# A minibinder against a DUF2283 domain-containing protein

A tyrosine on a strand of the target offered a broad aromatic face, with small alanines nearby and acidic residues and a proline-containing loop elsewhere in the site. The target was a DUF2283 domain-containing protein from a Chloroflexota bacterium, and the binder was 70 residues long. All structures and binding outcomes here were computed, and none was tested experimentally.

Target sequence: MMVRYDREADAAYVYVSGPIPDGGVAYTEDVSVRGYYERGIDYDAEDRILGYEFLNVSRGVDLSDLPHRDELATLFAERGIRVLGGVEGA

Starting binder: QNYSMIVFVKIPVPKDTSREEAERVAREFNGIPGARAALLRVKPGEALYRLENAADKEDFVELARRILGQ

Computed backbone of the complex, before any changes:
């Protein structure tokens, strides 16, 4: 699992299982929690998760209810990306 | 085997640019075979897009400039 953080765009993309084949994204699910797009999940044609897209990253990232929540939290802690306090110590 | 790299592209836009005008840029770009762009957000002065192929960035910026009158 690897993250690219574009500080100019204030956006990050997480690759779950390595590089995505060209044209490999079949659809994106909007999983935002605040009524505007700020987090999405990219899927392949077999409904496998390819990656996660986060906007407004400098405000802290909300990882609640995401399938890879714990792995994302570990990755973001390692990269100095702040995770919002919706993630409890359990 | 070709691999894509997701990239974010910020486009300066007029303050009164509507979401519909910004969406047109992605829609017209996606008329090109293999092009995959999406509008992520619009705010005064700025539109943010994602491209599924980093190699398309320069062509996308040029199209956006032409459509939005920059």
């Amino acid at each position: 699992m690897m993250v690219r953080y574009d500080r100019e765009a204030d956006a990050a993309y997480v690759y779950v299982s390595g590089p995505i084949p060209d044209g490999g994204v079949a659809y994106t699910e909007d999983v935002s929690v605040r009524g505007y797009y700020e987090r999405g999940i990219d899927y392949d044609a077999e409904d496998r998760i390819l990656g996660y897209e986060f906007l407004n990253v400098s405000r802290g990232v909300d990882l609640s209810d995401l399938p890879h929540r714990d792995e994302l939290a570990t990755l973001f802690a390692e990269r100095g990306i702040r995770v919002l306090g919706g993630v409890e110590g359990a | 085997q070709n691999y894509s790299m997701i990239v974010f592209v910020k486009i300066p836009v007029p303050k009164d640019t509507s979401r519909e005008e910004a969406e047109r840029v992605a829609r017209e770009f996606n008329g090109i075979p293999g092009a995959r762009a999406a509008l992520l957000r619009v705010k005064p002065g700025e539109a943010l897009y994602r491209l599924e192929n980093a190699a398309d960035k320069e062509d996308f910026v040029e199209l956006a400039r032409r459509i939005l009158g920059q």

At the start, the binder's N-terminal loop ran along target Pro19 to Asp22, while binder Ile6 and Phe8 both met that tyrosine, target Tyr13. The binder's second and third strands reached target Glu53, Leu55 and their surroundings. Each mutant was made from, and compared with, the best design so far, called the working design.

Mutant 1. Binding with Tyr3Phe and Ser4Arg was predicted to worsen. In the binder's N-terminal loop, Phe3 lay against target Pro19, Ile20 and Pro21, as the tyrosine had. Arg4 kept the backbone pairing with target Ile20 and gained a salt bridge to Asp22, but lost serine's additional hydrogen bond to the Ile20 backbone. A new charge pair was not enough, and the starting design stayed.

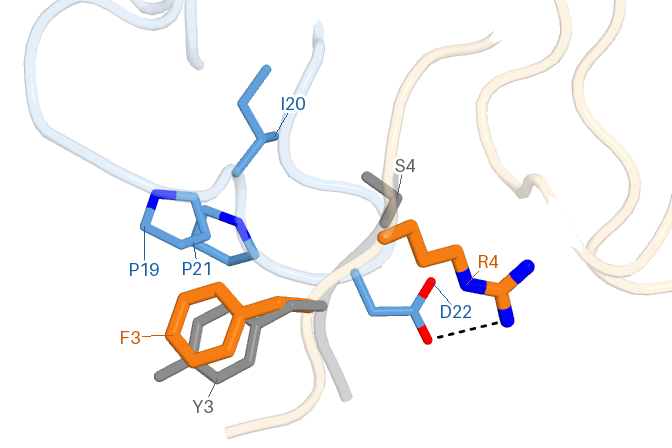
Tyr3Phe and Ser4Arg beside target Pro19 to Asp22, with old side chains gray, new ones orange and target residues blue. The close-ups each come from a single predicted structure, whose polar contacts are dashed; the text goes by what most predictions agree on, which may be fewer bonds.

Mutant 2. The predicted outcome of Ile6Val and Leu40Ile was a large loss of binding. Binder Ile6 had touched target Tyr13, and Leu40, on the second strand, had met target Tyr37, Glu53 and Leu55. Both replacements stayed hydrophobic, but one was shorter and the other branched closer to the backbone. The mutant could not be placed reliably on the target, leaving the cause unresolved.

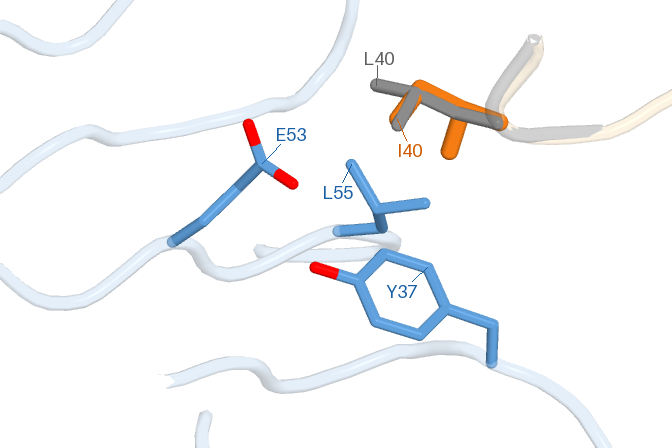
Leu40Ile, overlaid on the earlier design's pose, with target Tyr37, Glu53 and Leu55.

Mutant 3. Swapped into the working design, Tyr3Phe and Phe8Arg severely impaired predicted binding, and no trustworthy complex emerged. Phe8, on the binder's first strand, had rested among target Ala9, Ala11, Ala12, Tyr13 and Glu53. Putting a flexible, charged chain on this largely nonpolar patch seemed more disruptive than removing a hydroxyl at position 3.

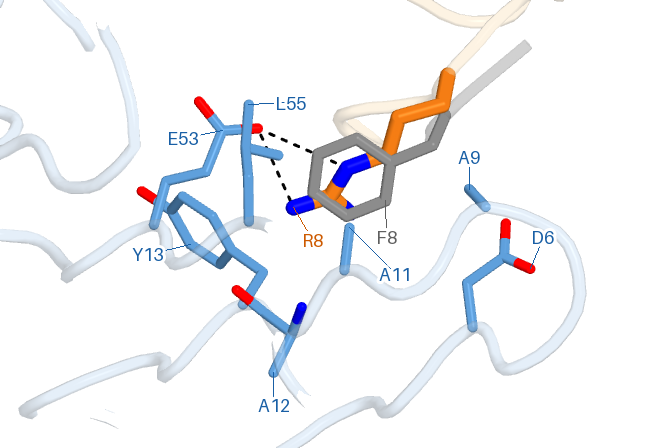
Phe8Arg with target Asp6, Ala9, Ala11, Ala12, Tyr13, Glu53 and Leu55.

Mutant 4. Put simply, Arg41Lys and Glu52Tyr made the modelled binder stick more tightly. Lys41, on the second strand, preserved arginine's hydrogen bond to target Asn56. Loop residue Tyr52 touched target Val25 as glutamate had, and an aromatic ring plausibly suited that hydrophobic neighbor better. Elsewhere, binder Gln1 reached target Pro21, and binder Leu48 shifted from target Leu55 to Ala9. Neither substitution could take sole credit, and both entered the working design.

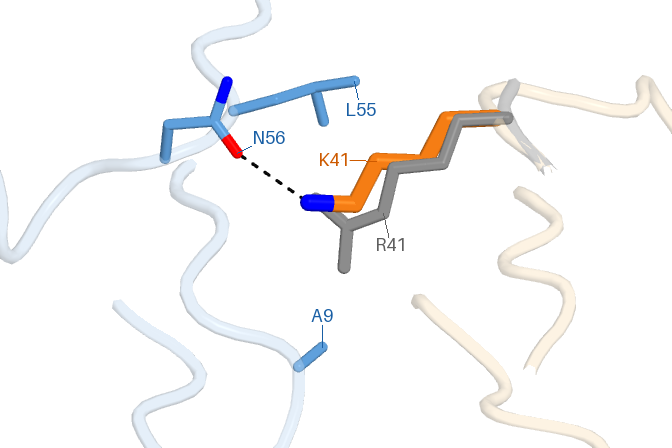
Arg41Lys with target Ala9, Leu55 and Asn56.

Mutant 5. Binding with Gln1Asn and Phe8Val was predicted to worsen sharply. The shorter Asn1 no longer reached target Pro21. Val8 touched target Ala9, Ala11 and Leu55, but gave up the ring's contacts with Ala12, Tyr13 and Glu53. Hydrophobicity alone was probably insufficient at position 8, although the terminal substitution may have contributed.

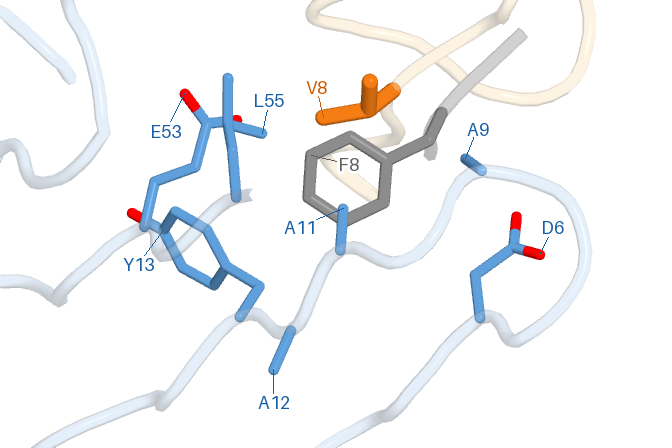
Phe8Val with target Ala9, Ala11, Ala12, Tyr13, Glu53 and Leu55.

Mutant 6. The computed outcome of Ser4Arg and Arg36Val was a large loss of binding. Binder Ser4 had paired with the backbone of target Ile20, and loop residue Arg36 had hydrogen-bonded to the backbone of target Val25, which a valine side chain cannot do. With no dependable pose to inspect, crowding at position 4 and loss of that bond both remained possible explanations.

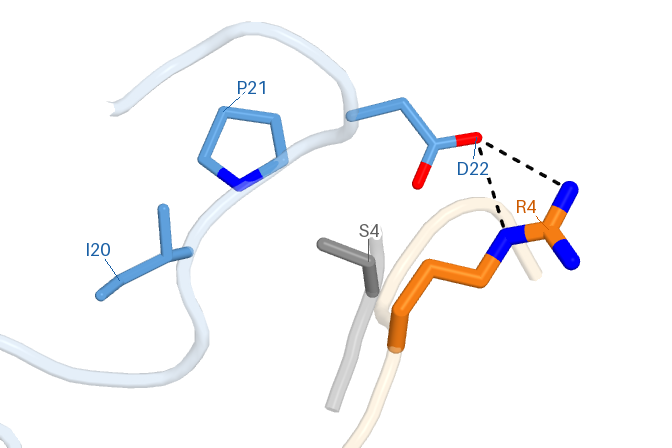
Ser4Arg with target Ile20, Pro21 and Asp22.

Mutant 7. Introduced into the working design, Ile11Leu and Arg50Lys boosted predicted binding. Binder position 11, on the first strand, had no lasting target contact before or after. Lys50, on the third, kept arginine's salt bridges to target Asp42 and Glu53, so this acidic pair still had a positive partner. Binder Leu48 regained target Leu55, while Leu40 lost target Glu53. These small shifts did not clearly explain the gain, but both substitutions were carried forward.

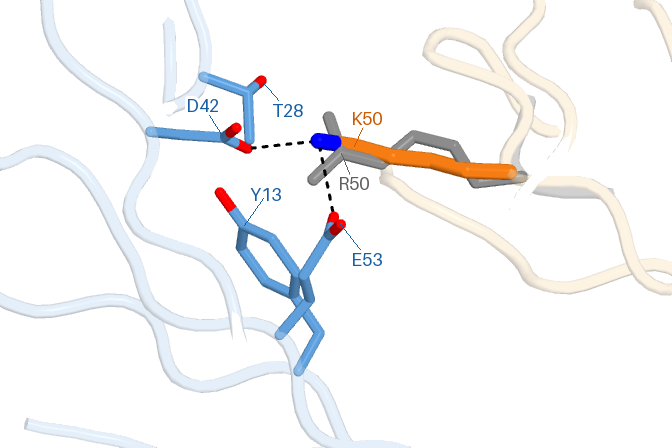
Arg50Lys with target Tyr13, Thr28, Asp42 and Glu53.

Mutant 8. With Met5Glu and Lys41Ala, the binder was expected to stick much as before. In the N-terminal loop, Glu5 replaced methionine's packing against target Arg4 with a salt bridge. Ala41 lost the hydrogen bond to target Asn56 and only grazed Leu55. A gain may have offset a loss, or neither mattered much. The working design was kept.

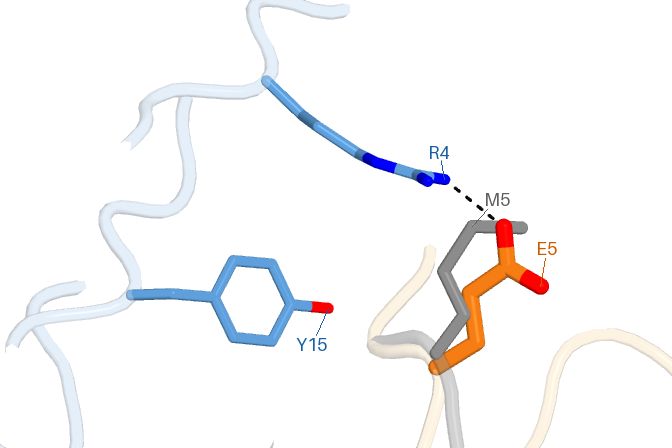
Met5Glu with target Arg4 and Tyr15.

Mutant 9. Binding with Lys15Glu and Ile32Arg was predicted to hold. Both positions lay in binder loops, and neither engaged the target consistently with either side chain. That probably explained why a charge reversal and a newly added charge were tolerated. Neither was adopted.

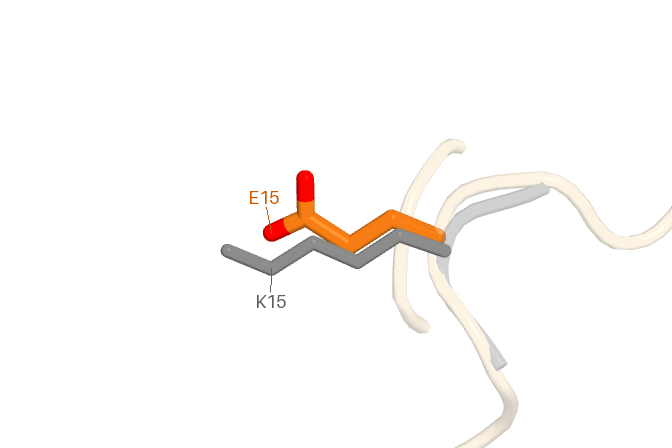
Lys15Glu, with no target residue near enough to draw.

Mutant 10. The predicted outcome of Lys57Arg and Val61Ile was no real change in binding. These conservative substitutions sat in the binder's second helix, without persistent target contacts before or after. They had little evident means of affecting the interface and were left behind.

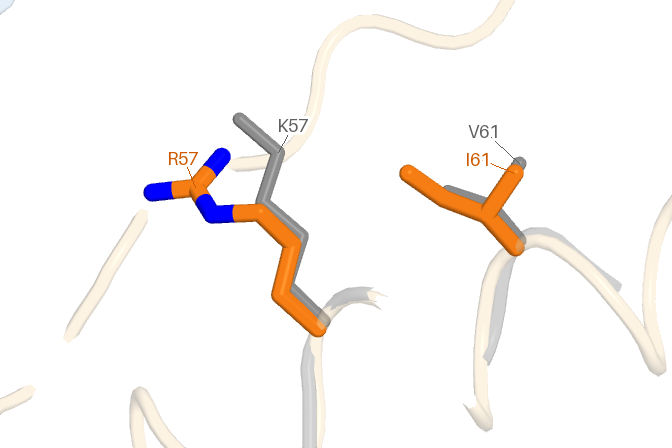
Lys57Arg and Val61Ile, with no target residue within drawing range.

Mutant 11. Swapped into the working design, Gln1Phe and Phe8Arg greatly impaired computed binding, leaving no credible pose. Binder Gln1 had touched target Pro21, and the Phe8 ring had covered target Ala11, Ala12 and Tyr13. Arginine at position 8 had now fared badly alongside different partner substitutions, strengthening the inference that this patch needed a ring.

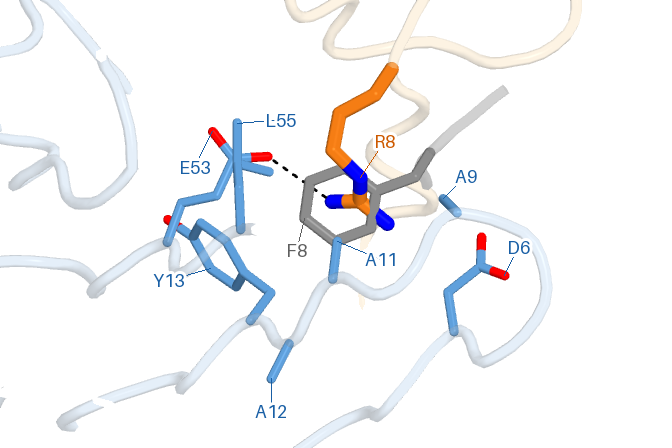
Phe8Arg with target Asp6, Ala9, Ala11, Ala12, Tyr13, Glu53 and Leu55.

Mutant 12. Put simply, Asn2Val and Phe8Tyr left the modelled binder sticking as before. Val2 preserved the backbone pairing with target Asp22, an interaction that requires no particular side chain. Tyr8 stayed against target Ala11 and Tyr13, traded Ala12 for Ala9, and touched and hydrogen-bonded to Glu53. Retaining the ring seemed sufficient, but the added bond brought no net advantage, so the working design stood.

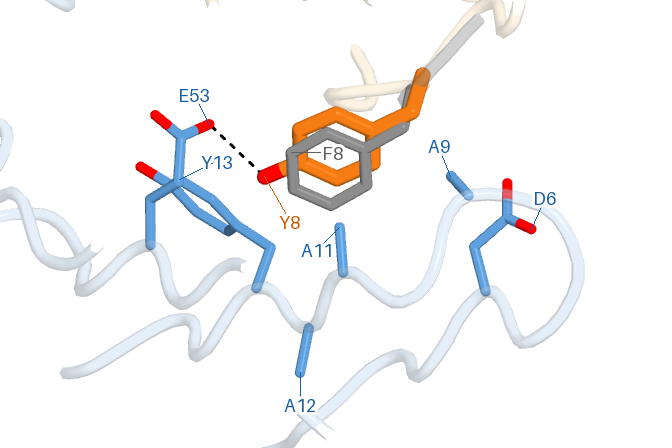
Phe8Tyr with target Asp6, Ala9, Ala11, Ala12, Tyr13 and Glu53.

Mutant 13. Binding with Ser4Asn and Ile6Ala was predicted to worsen greatly. Asn4 still touched target Asp22 but lost the backbone hydrogen bonds to Ile20 and Asp22. Ala6 kept its backbone bond to target Tyr15 and its contact with Tyr13, yet no longer packed against Tyr15. Binder Asn2 also let go of target Asp22, and Tyr3 of target Ile20, suggesting that either substitution, or both, had loosened the loop.

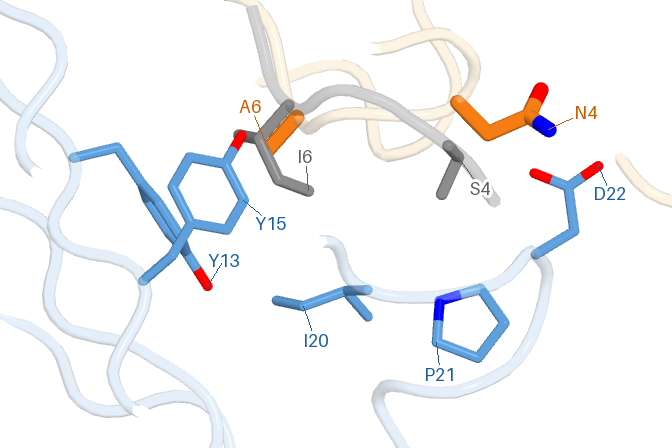
Ser4Asn and Ile6Ala with target Tyr13, Tyr15, Ile20, Pro21 and Asp22.

Mutant 14. The computed outcome of Tyr3Phe and Leu48Ile was essentially unchanged binding, and neither was retained. Phe3 maintained the contacts with target Pro19, Ile20 and Pro21. Ile48, on the third strand, kept target Ala9 but lost Leu55. The Tyr3 hydroxyl thus looked dispensable, which pointed toward Ser4Arg and Phe8Arg as the liabilities in mutants 1 and 3.

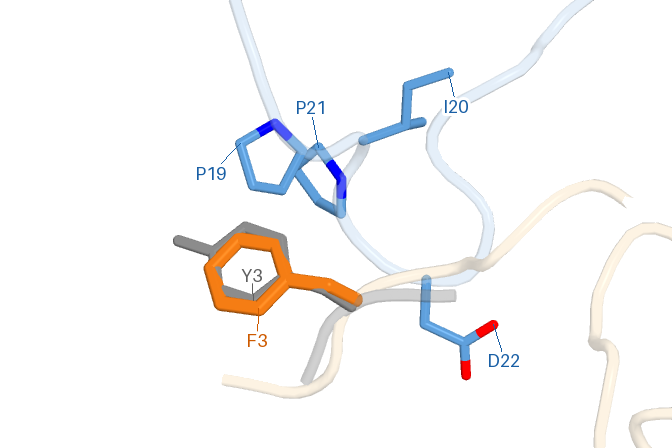
Tyr3Phe with target Pro19, Ile20, Pro21 and Asp22.

Mutant 15. Placed in the working design, Ser4Lys and Arg36Ala severely impaired predicted binding. Lys4 formed a salt bridge with target Asp22 but lost the backbone bonds to Ile20 and Asp22, and binder Asn2 lost its own pairing with Asp22. Ala36 gave up the bond to target Val25. As in mutant 6, the effects of positions 4 and 36 could not be separated.

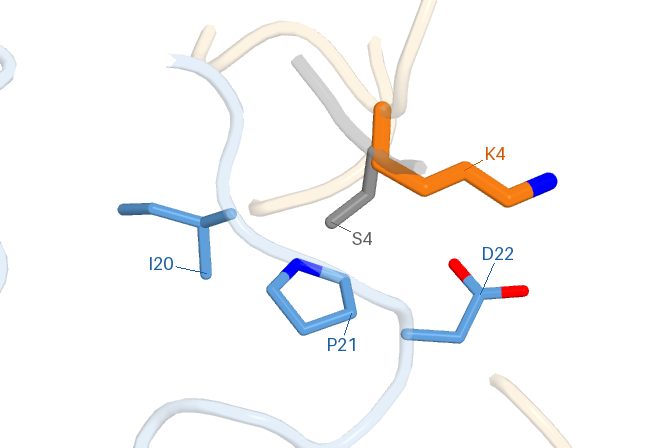
Ser4Lys with target Ile20, Pro21 and Asp22.

Mutant 16. With Tyr3Phe and Ser4Ala, the binder was expected to stick just as before. Phe3 again lay along target Pro19 to Pro21. Ala4 lost the bond to the target Asp22 backbone but still touched that residue and paired with Ile20. Since alanine was tolerated, small size seemed to matter more at position 4 than the serine hydroxyl. The working design remained.

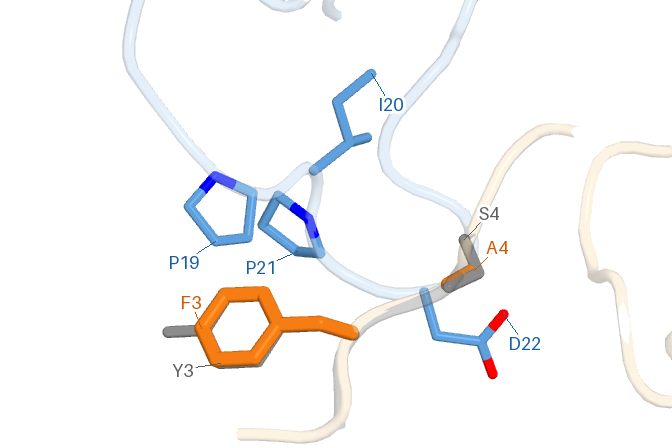
Tyr3Phe and Ser4Ala with target Pro19, Ile20, Pro21 and Asp22.

Mutant 17. Binding with Ser4Arg and Ile6Val was predicted to worsen markedly. Binder Arg4 kept the pairing with target Ile20 and exchanged the backbone bond to Asp22 for a salt bridge. Val6, like alanine earlier, retained target Tyr13 and the backbone bond to Tyr15 but lost the packing against Tyr15. Isoleucine's extra reach probably helped, although it had never been changed alone.

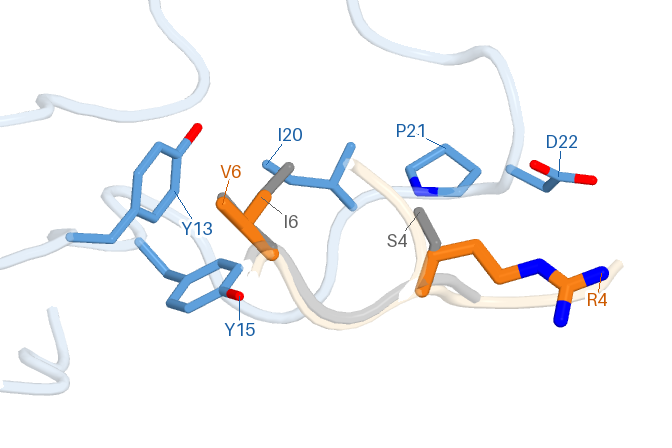
Ser4Arg and Ile6Val with target Tyr13, Tyr15, Ile20, Pro21 and Asp22.

Mutant 18. The predicted outcome of Met5Gln and Leu48Ile was no appreciable change in binding. Gln5 left target Arg4 and only brushed Tyr15, while Ile48 again kept target Ala9 without Leu55. The N-terminal loop adjusted, with binder Ser4 bonding to the backbone of target Pro21 instead of Asp22. Positions 5 and 48 both appeared forgiving, and neither substitution was kept.

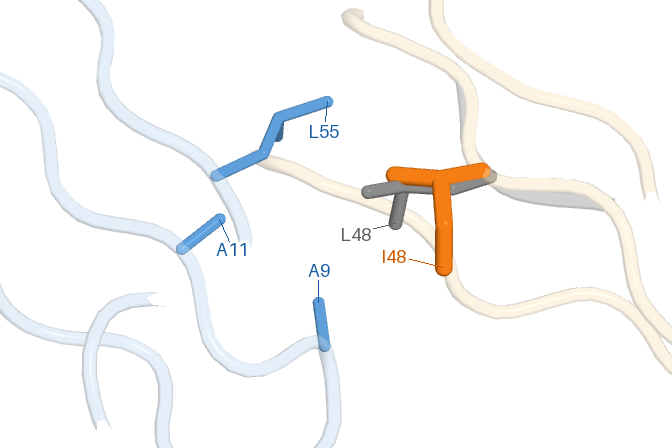
Leu48Ile with target Ala9, Ala11 and Leu55.

The best design overall was mutant 7, which carried Ile11Leu, Arg41Lys, Arg50Lys and Glu52Tyr. Its modelled interface was confident, and it was predicted to bind better than the starting design.

Final binder: QNYSMIVFVKLPVPKDTSREEAERVAREFNGIPGARAALLKVKPGEALYKLYNAADKEDFVELARRILGQ

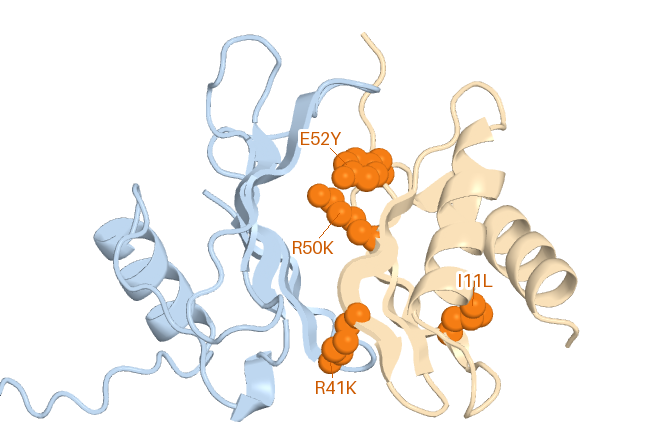
The final complex, with the target pale blue, the binder pale orange and side chains differing from the start as orange spheres.

For this target, the predictions favored an interface built around the binder's N-terminal loop and first strand. They favored an aromatic ring at position 8, phenylalanine or tyrosine, against target Ala11 and Tyr13, and isoleucine at position 6 to span target Tyr13 and Tyr15. Position 4 did best with serine or alanine, allowing backbone pairing with target Ile20, and position 3 accepted either phenylalanine or tyrosine along target Pro19 to Pro21.

Around that core, the favored design placed Lys50 against target Asp42 and Glu53, Tyr52 against target Val25, and Lys41 by target Asn56, though each arrived as part of a pair. Binder Arg36 and Leu40 seemed prudent to keep, since they were only replaced alongside other suspect substitutions. Positions 2, 5, 41 and 48 allowed some freedom. The predictions argued against arginine or valine at position 8, a shorter side chain at position 6, and a larger one at position 4, even when it offered a salt bridge to target Asp22.